Mutating a minibinder against the ribosomal silencing factor RsfS

The starting design was a 66-residue minibinder that laid its second and third helices across the strands, loops and helices of one face of RsfS, a ribosomal silencing factor from Eubacteriales. Every structure and every verdict on binding here came from computation, not experiment.

Target sequence: MLTDSKKLAMEIAKIIDDKKGQDICVLNIEHISSFADYFIIASGTSTRQVKAIADEIEDKLIEKGIFPDHKEGYDTGTWILLDYLSVVVHVFVEEERHFYNLERVWKDAINENIDKA

Starting binder sequence: NPLRDEMLEAGFSPYMARGIMILYQVAMSDGKKAYSEGKLTPEEFAEFTDDLLEMVEKIIENKKNQ

Predicted structure:
């Protein structure tokens, strides 16, 4: 059973994976946020790859008439935010990701790599 | 929220500050769940919460220095 927001989050995660994005995390944040249902966090190895991932997300979703409400950080490409309201996407270059990897502090202590497992 | 206000003062946009706050809250929620399930001792949970807050403080300080 998939909600519209869950379906969108899974589609975005697949787009990121197809573009060789790394450390892809899909977080259900419904219990924390009244504004969004899912956070997606991923990494690219370079600012070029981060921009390419963001471009592909936008290009694929535009084909379905889906546009971000807010886009930020594209010019530098070290951290790009794509806000699709119910789903918010964060794509970091690997080096920048380490500063914001709060959600994995606990998981790394117990589990190895849990995304896609 | 004092942490969010500090992020805005450091120069994060409202969108990015909210993103960091959500990541902090997800991590805290996961840690609380693990603690309630007996997977962490009280000492381990206290260390986790201290480490998490310290990470957020470093994020804020790093932004101020850009």
């Amino acid at each position: 059973m998939l909600t519209d927001s869950k379906k969108l989050a899974m589609e975005i995660a697949k787009i990121i994976d197809d573009k060789k994005g790394q450390d892809i995390c899909v977080l259900n944040i419904e219990h924390i946020s009244s504004f969004a249902d899912y956070f997606i966090i991923a990494s690219g190895t370079s600012t070029r790859q981060v921009k390419a991932i963001a471009d592909e997300i936008e290009d694929k979703l535009i084909e379905k008439g889906i546009f971000p409400d807010h886009k930020e950080g594209y010019d530098t490409g070290t951290w790009i935010l794509l806000d699709y309201l119910s789903v918010v996407v964060h794509v970091f270059v690997e080096e920048e990701r380490h500063f914001y990897n709060l959600e994995r502090v606990w998981k790394d202590a117990i589990n190895e790599n849990i995304d896609k497992a | 929220n004092p942490l969010r206000d500090e992020m805005l003062e450091a120069g994060f946009s409202p969108y990015m500050a909210r993103g960091i706050m959500i990541l902090y809250q997800v991590a805290m929620s996961d840690g609380k769940k693990a603690y309630s399930e007996g997977k962490l001792t009280p000492e381990e949970f206290a260390e986790f919460t201290d480490d998490l807050l310290e990470m957020v403080e470093k994020i804020i300080e790093n932004k101020k220095n850009q």

Binder Phe12 and Ser13, in the loop before helix 2, met target Trp79 and Glu72 respectively. Along helix 2, binder Met16, Ile20, Ile22 and Leu23 covered a largely hydrophobic surface that included target Phe39, Ile41, Trp79 and Leu81, while binder Arg18 formed a salt bridge with target Asp83. From helix 3, binder Phe48, Leu52, Met55, Val56 and Ile59 lay along the target stretch from Phe99 to Trp106. Each variant was made from, and compared with, the best design so far, called the reference.

Gly19Tyr, in binder helix 2, had a negative predicted effect. The glycine had only grazed target Phe39 and His90. Tyrosine reached target Phe39, Leu81, Asp83 and Val88 and hydrogen-bonded to Asp83, but the binder shifted and its Arg18 lost the salt bridge to that same aspartate. The ring probably needed more room than the site offered, so its contacts came at the expense of existing ones.

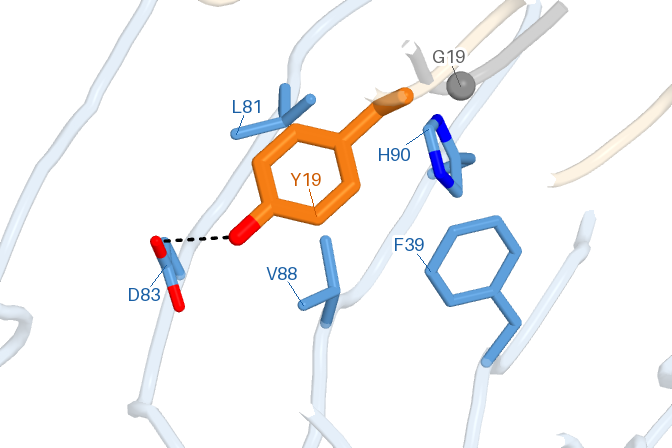
Gly19Tyr is shown with the old side chain in gray, the new one in orange, and target Phe39, Leu81, Asp83, Val88 and His90 in blue. Only one of the repeated predictions is pictured each time, with dashes for its possible hydrogen bonds; a bond that most other predictions lack is treated as absent in the text.

For Gln25Tyr, farther along helix 2, the predicted effect was strongly negative. Glutamine had rested against target Ile32, whereas tyrosine lay against target Phe35. The binder moved, separating its Val26 from target Ile32 and its Phe12 from target Trp79. New hydrogen bonds from binder Arg18 to the target backbone apparently could not repay the lost packing.

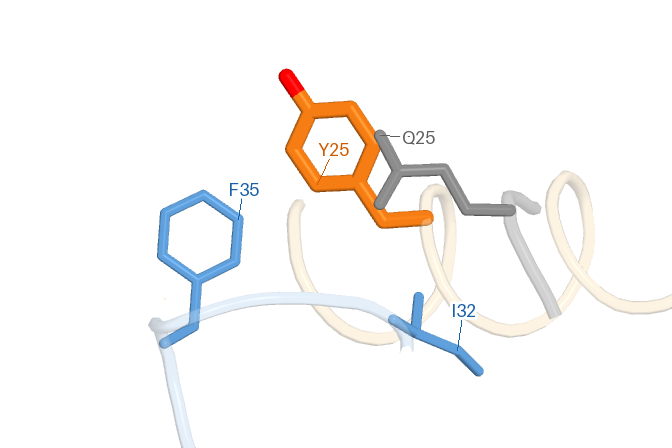
Gln25Tyr is shown beside target Ile32 and Phe35.

Met16Lys, near the start of helix 2, gave a positive predicted effect. Methionine had touched target Glu72, Trp79 and Leu81. Lysine kept Glu72 and Trp79 and added a hydrogen bond to the Trp79 backbone, while binder Tyr15 picked up target Leu81. Lysine's hydrocarbon stem can pack much like methionine, and its charged tip likely suited a spot with a backbone carbonyl and an acidic neighbor. This variant became the reference.

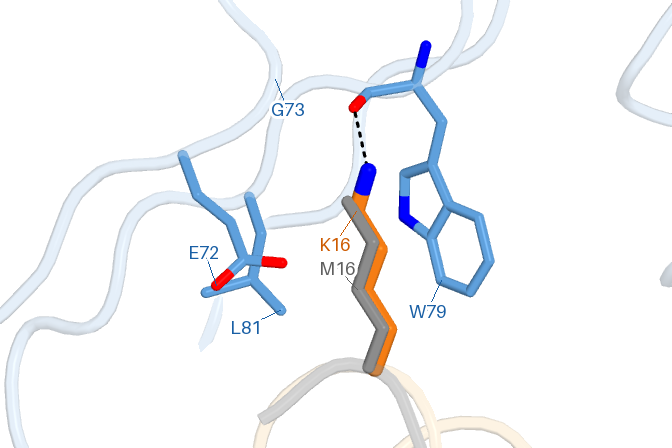
Met16Lys is shown with target Glu72, Gly73, Trp79 and Leu81.

The predicted effect of Ala27Ile, also in helix 2, was negative. Alanine had made only glancing contact with target Leu102 and Glu103, and isoleucine leaned on target Trp106. Nothing was lost elsewhere, so the contacts did not explain the result.

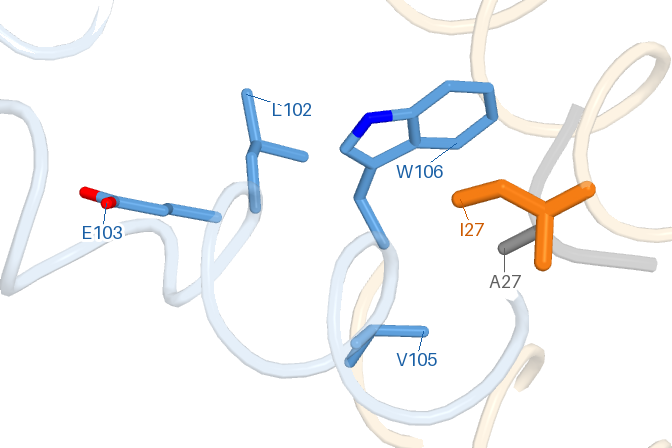
Ala27Ile is shown near target Leu102, Glu103, Val105 and Trp106.

In helix 3, Asn62Trp was negative in its predicted effect. Asparagine had contacted target Phe99, and tryptophan extended this to target Glu96 and Tyr100. A broader footprint was therefore not enough. One possibility is that the large ring shielded the glutamate from water without giving it a hydrogen bond in return.

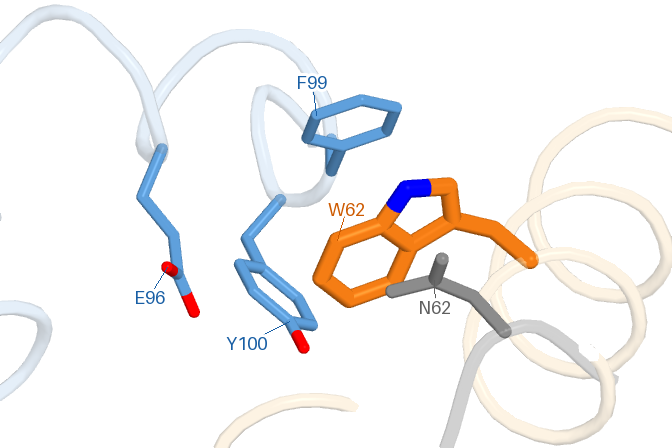
Asn62Trp is shown with target Glu96, Phe99 and Tyr100.

Lys16Val, in helix 2, produced a large negative predicted effect. Valine still touched target Trp79 but gave up the hydrogen bond to its backbone and the contact with target Glu72. The binder shifted, and its Ile20 and Val56 came away from target Tyr100 and Leu102 respectively. A short, branched side chain seemed to lack both the reach and the polar tip that had held this region in place.

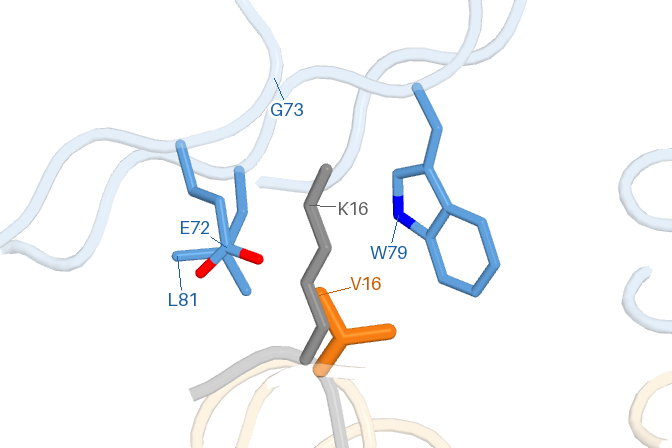
Lys16Val is shown beside target Glu72, Gly73, Trp79 and Leu81.

With Gly19Met in helix 2, the predicted effect was negative. Where glycine had hardly met the target, methionine spread over target Phe39, Ile41, Trp79, His90 and Phe92. Binder Arg18 gained target Phe35, but binder Leu52 lost target Leu102. Filling the space beneath helix 2 may have disturbed the seating of helix 3.

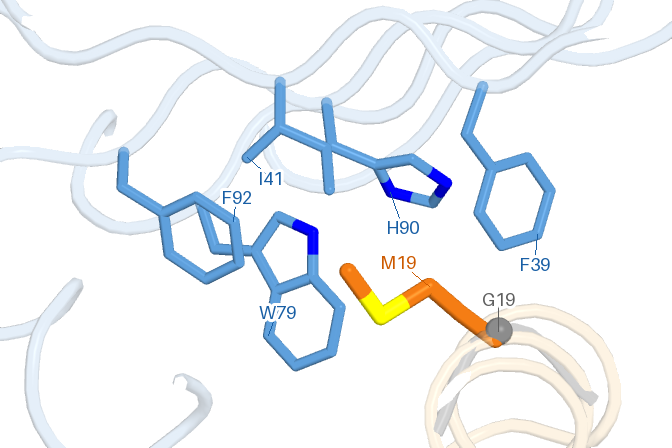
Gly19Met is shown among target Phe39, Ile41, Trp79, His90 and Phe92.

Gly19Val, at the same position, had a roughly neutral predicted effect. Valine nestled against target Phe35, Phe39, Trp79 and His90, and binder Tyr15 gained contacts that included a hydrogen bond to target Asp83. Against that, binder Phe12 lost target Tyr100 and binder Leu23 lost target Ile41. The gains and losses appeared to cancel, and the reference kept its glycine.

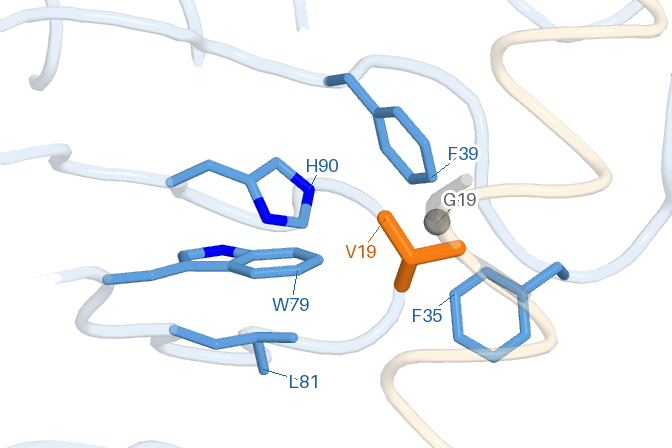
Gly19Val is shown with target Phe35, Phe39, Trp79, Leu81 and His90.

The helix 2 mutation Lys16Leu had a strongly negative predicted effect. Leucine contacted target Glu72, Trp79 and Leu81, as the original methionine had, but could not make lysine's hydrogen bond. The binder settled differently, with its Phe12 and Ile20 leaving target Tyr100 and its Leu23 leaving target Leu102. Hydrophobic contact at this position seemed insufficient to preserve the wider interface.

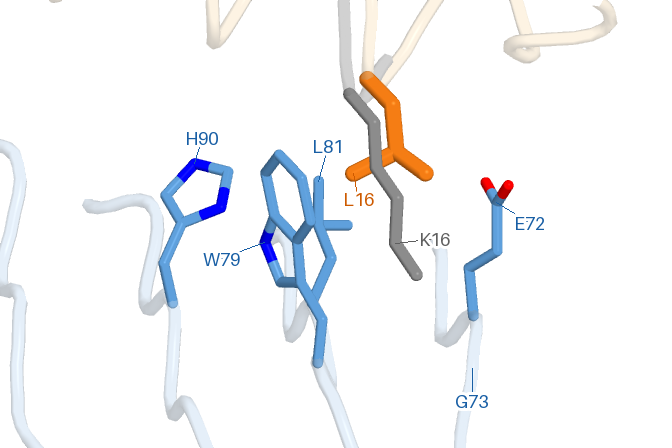
Lys16Leu is shown near target Glu72, Gly73, Trp79, Leu81 and His90.

For Phe12Leu, in the loop before helix 2, the predicted effect was negative. Phenylalanine had spanned target Trp79 and Tyr100, whereas leucine reached only Trp79. As the binder moved, it gained contacts with target Phe35 and Ile110, but binder Ile20, Leu23 and Phe48 parted from target Tyr100, Leu102 and Trp106 respectively. A broad, flat ring was probably better shaped to bridge the target's aromatic side chains.

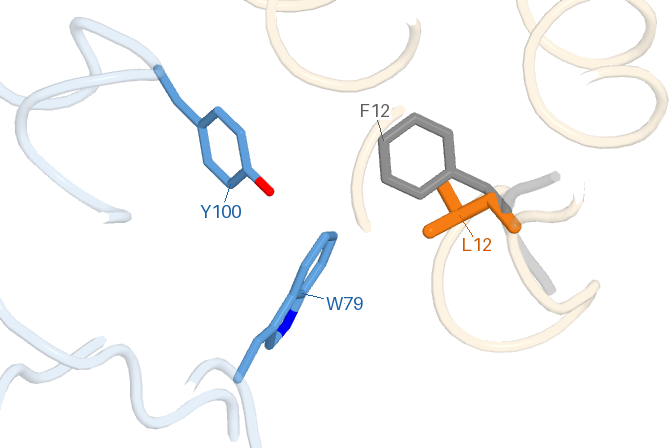
Phe12Leu is shown with target Trp79 and Tyr100.

Gly19Ile, in helix 2, carried a negative predicted effect. Like valine, isoleucine met target Phe35, Phe39, Trp79 and His90, with binder Tyr15 bonding to target Asp83 and binder Leu23 losing target Ile41. This time binder Ile22 and Gln25 also lost target Ile29 and Ile32 respectively. The extra carbon may have eased the helix away from that target loop, suggesting that valine was near the size limit.

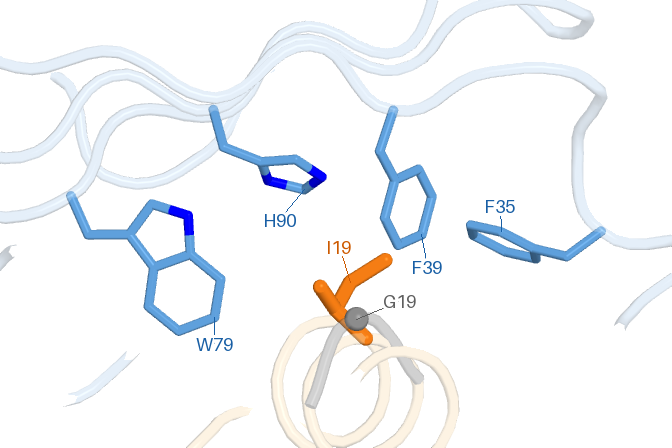
Gly19Ile is shown among target Phe35, Phe39, Trp79 and His90.

The loop mutation Phe12Ile had a negative predicted effect. Isoleucine made no lasting contact with the target, abandoning phenylalanine's hold on target Trp79 and Tyr100. The binder shifted, and its Ile20, Leu23 and Phe48 lost the same partners as with leucine. That shared pattern suggested that the ring helped position both helices.

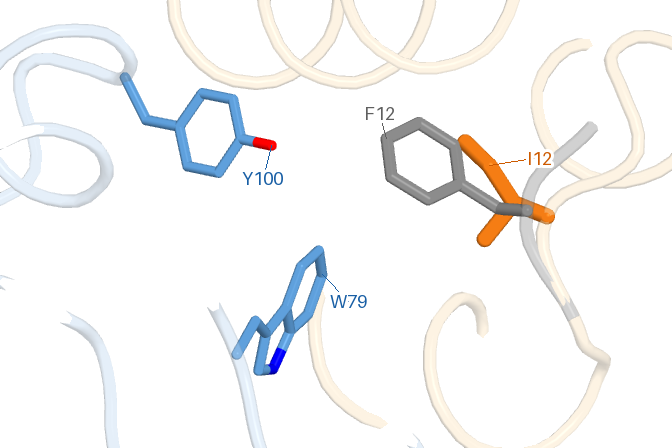
Phe12Ile is shown beside target Trp79 and Tyr100.

Lys39His, in the loop between helices 2 and 3, was essentially neutral in its predicted effect. Neither side chain engaged the target steadily, which probably explained the indifference. The mutation was not carried forward.

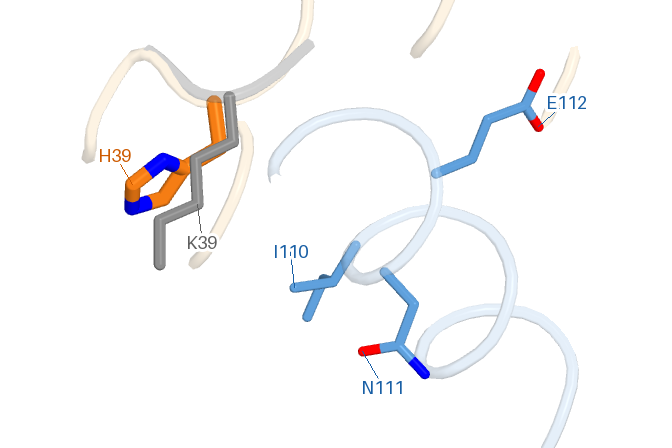
Lys39His is shown with target Ile110, Asn111 and Glu112.

The predicted effect of Val56Ile, in helix 3, was about neutral. Both residues rested on target Leu102, and no other contact changed. The added carbon seemed to be tolerated without finding anything new to cover, so valine stayed in the reference.

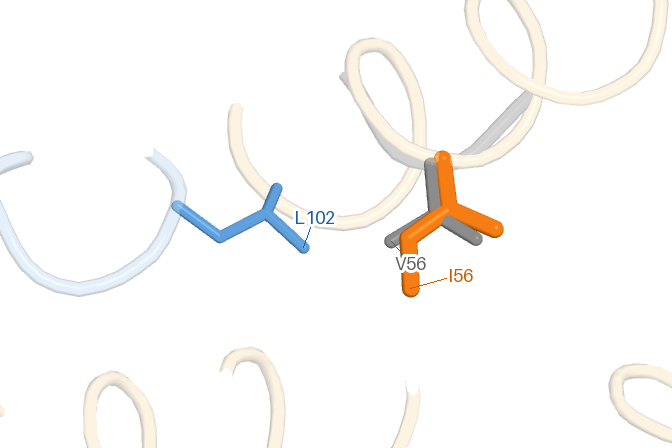
Val56Ile is shown next to target Leu102.

Lys16Trp, in helix 2, gave a large negative predicted effect. Tryptophan lay against target Glu72, Trp79 and Leu81 and hydrogen-bonded to Glu72, but the bond to the Trp79 backbone was gone. The binder moved and formed new hydrogen bonds elsewhere, while its Phe12 lost target Trp79 and Tyr100. The bulky indole likely displaced that anchor. Of the residues tried here, only lysine paired a slender stem with a bond to the target backbone.

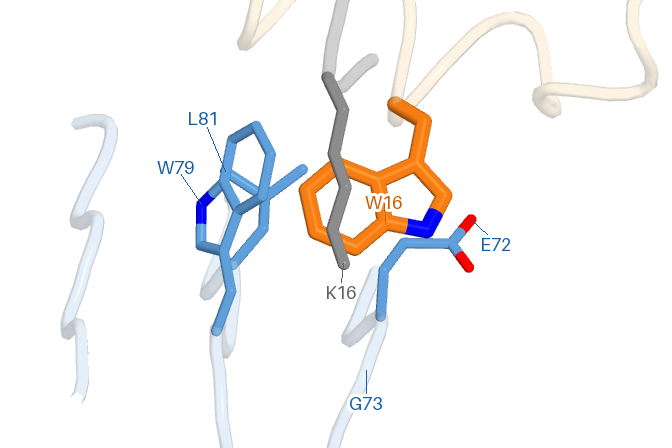
Lys16Trp is shown with target Glu72, Gly73, Trp79 and Leu81.

With Ile59His in helix 3, the predicted effect was negative. Isoleucine had fitted against target Phe99, Tyr100 and Leu102, and histidine kept the aromatic partners but lost the leucine. A flat, polar ring was presumably a poorer match for this hydrophobic patch than a branched hydrocarbon.

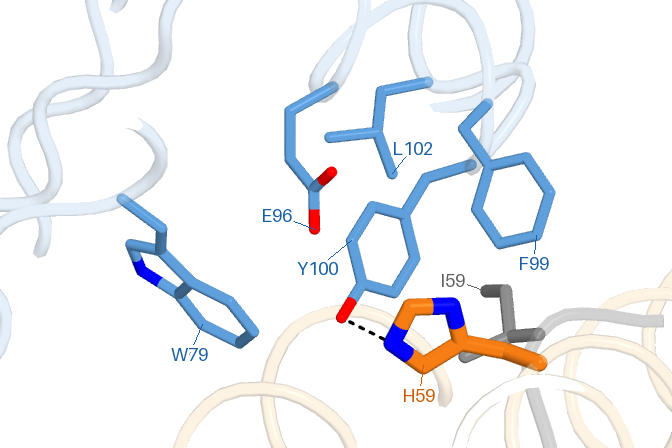
Ile59His is shown near target Trp79, Glu96, Phe99, Tyr100 and Leu102.

Ile20Ala, in helix 2, had a strongly negative predicted effect. Isoleucine had pressed against target Trp79 and Tyr100, whereas alanine merely brushed target Leu102. The binder held its position and lost nothing elsewhere, so the cost most likely came from the missing hydrophobic bulk itself.

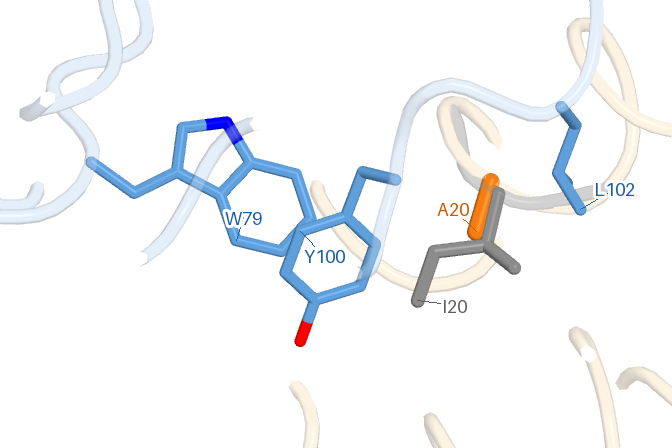
Ile20Ala is shown with target Trp79, Tyr100 and Leu102.

For Asn62His, in helix 3, the predicted effect was positive. Histidine kept asparagine's contact with target Phe99, added target Glu96 and Tyr100, and hydrogen-bonded to Glu96. Binder Gln66 also gained a hydrogen bond to that glutamate. Tryptophan had touched the same residues without these bonds, so the benefit plausibly came from a compact ring that could pack while satisfying the carboxylate. This variant, still carrying Met16Lys, became the reference.

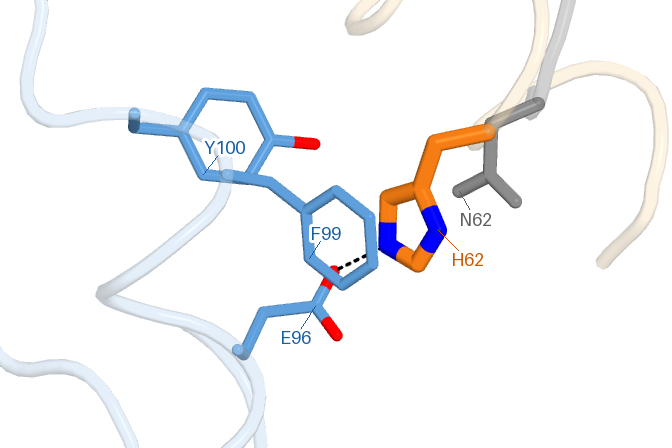
Asn62His is shown beside target Glu96, Phe99 and Tyr100.

Glu44Gln, in helix 3, had a roughly neutral predicted effect. Glutamate had lacked a steady partner, and glutamine touched target Asn113. Binder Leu40 and Met55 gained target Ala109 and Asn101 respectively, while binder His62 lost target Tyr100. These exchanges apparently amounted to little, and the mutation was not kept.

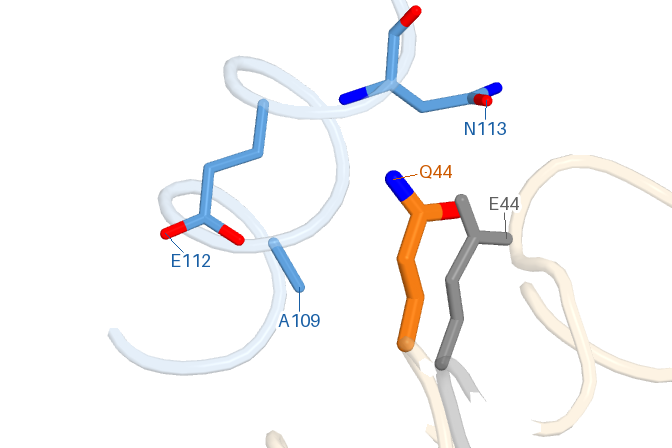
Glu44Gln is shown with target Ala109, Glu112 and Asn113.

The best design overall combined Met16Lys and Asn62His. Their joint predicted effect relative to the start was strongly positive, and the interface was modelled with confidence. In that model, binder Lys16 also formed a salt bridge with target Glu72 and touched target Leu81.

Final binder sequence: NPLRDEMLEAGFSPYKARGIMILYQVAMSDGKKAYSEGKLTPEEFAEFTDDLLEMVEKIIEHKKNQ

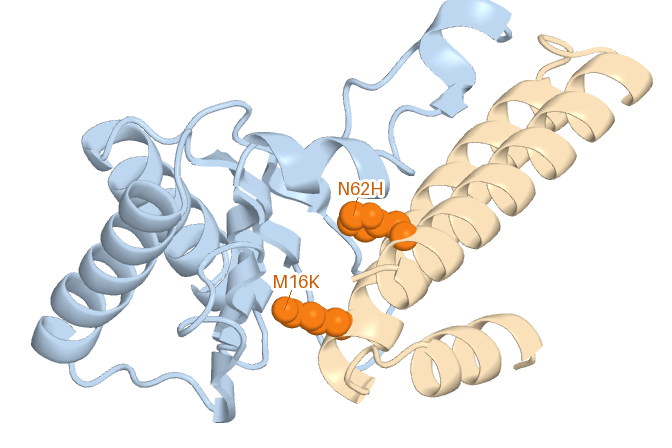
The whole final complex is shown with the target in pale blue, the binder in pale orange, and binder Lys16 and His62 as orange spheres.

Against RsfS, the predictions favored a hydrophobic center flanked by well-placed polar groups. At the center, they preferred an aromatic ring at binder position 12 and a substantial aliphatic side chain at 20, both against target Trp79 and Tyr100, with another aliphatic residue at 59 reaching target Phe99, Tyr100 and Leu102. On the flanks, they favored a long, positively charged lysine at binder position 16, for target Glu72 and the Trp79 backbone, and a compact, hydrogen-bonding histidine at 62, for target Glu96. Binder Arg18, Ile22, Leu23, Phe48, Leu52 and Met55 also lined the modelled interface, although no mutation tested them.

The predictions tolerated valine at binder position 19, histidine at 39, glutamine at 44 and isoleucine at 56, without rewarding them. They disfavored the residues larger than valine tried at 19, tyrosine at 25, isoleucine at 27, tryptophan at 62, hydrophobic replacements for the lysine at 16, and smaller or more polar residues in the central anchors. Added contact alone was a poor guide: the favored mutations supplied a hydrogen bond while leaving the binder seated as it was.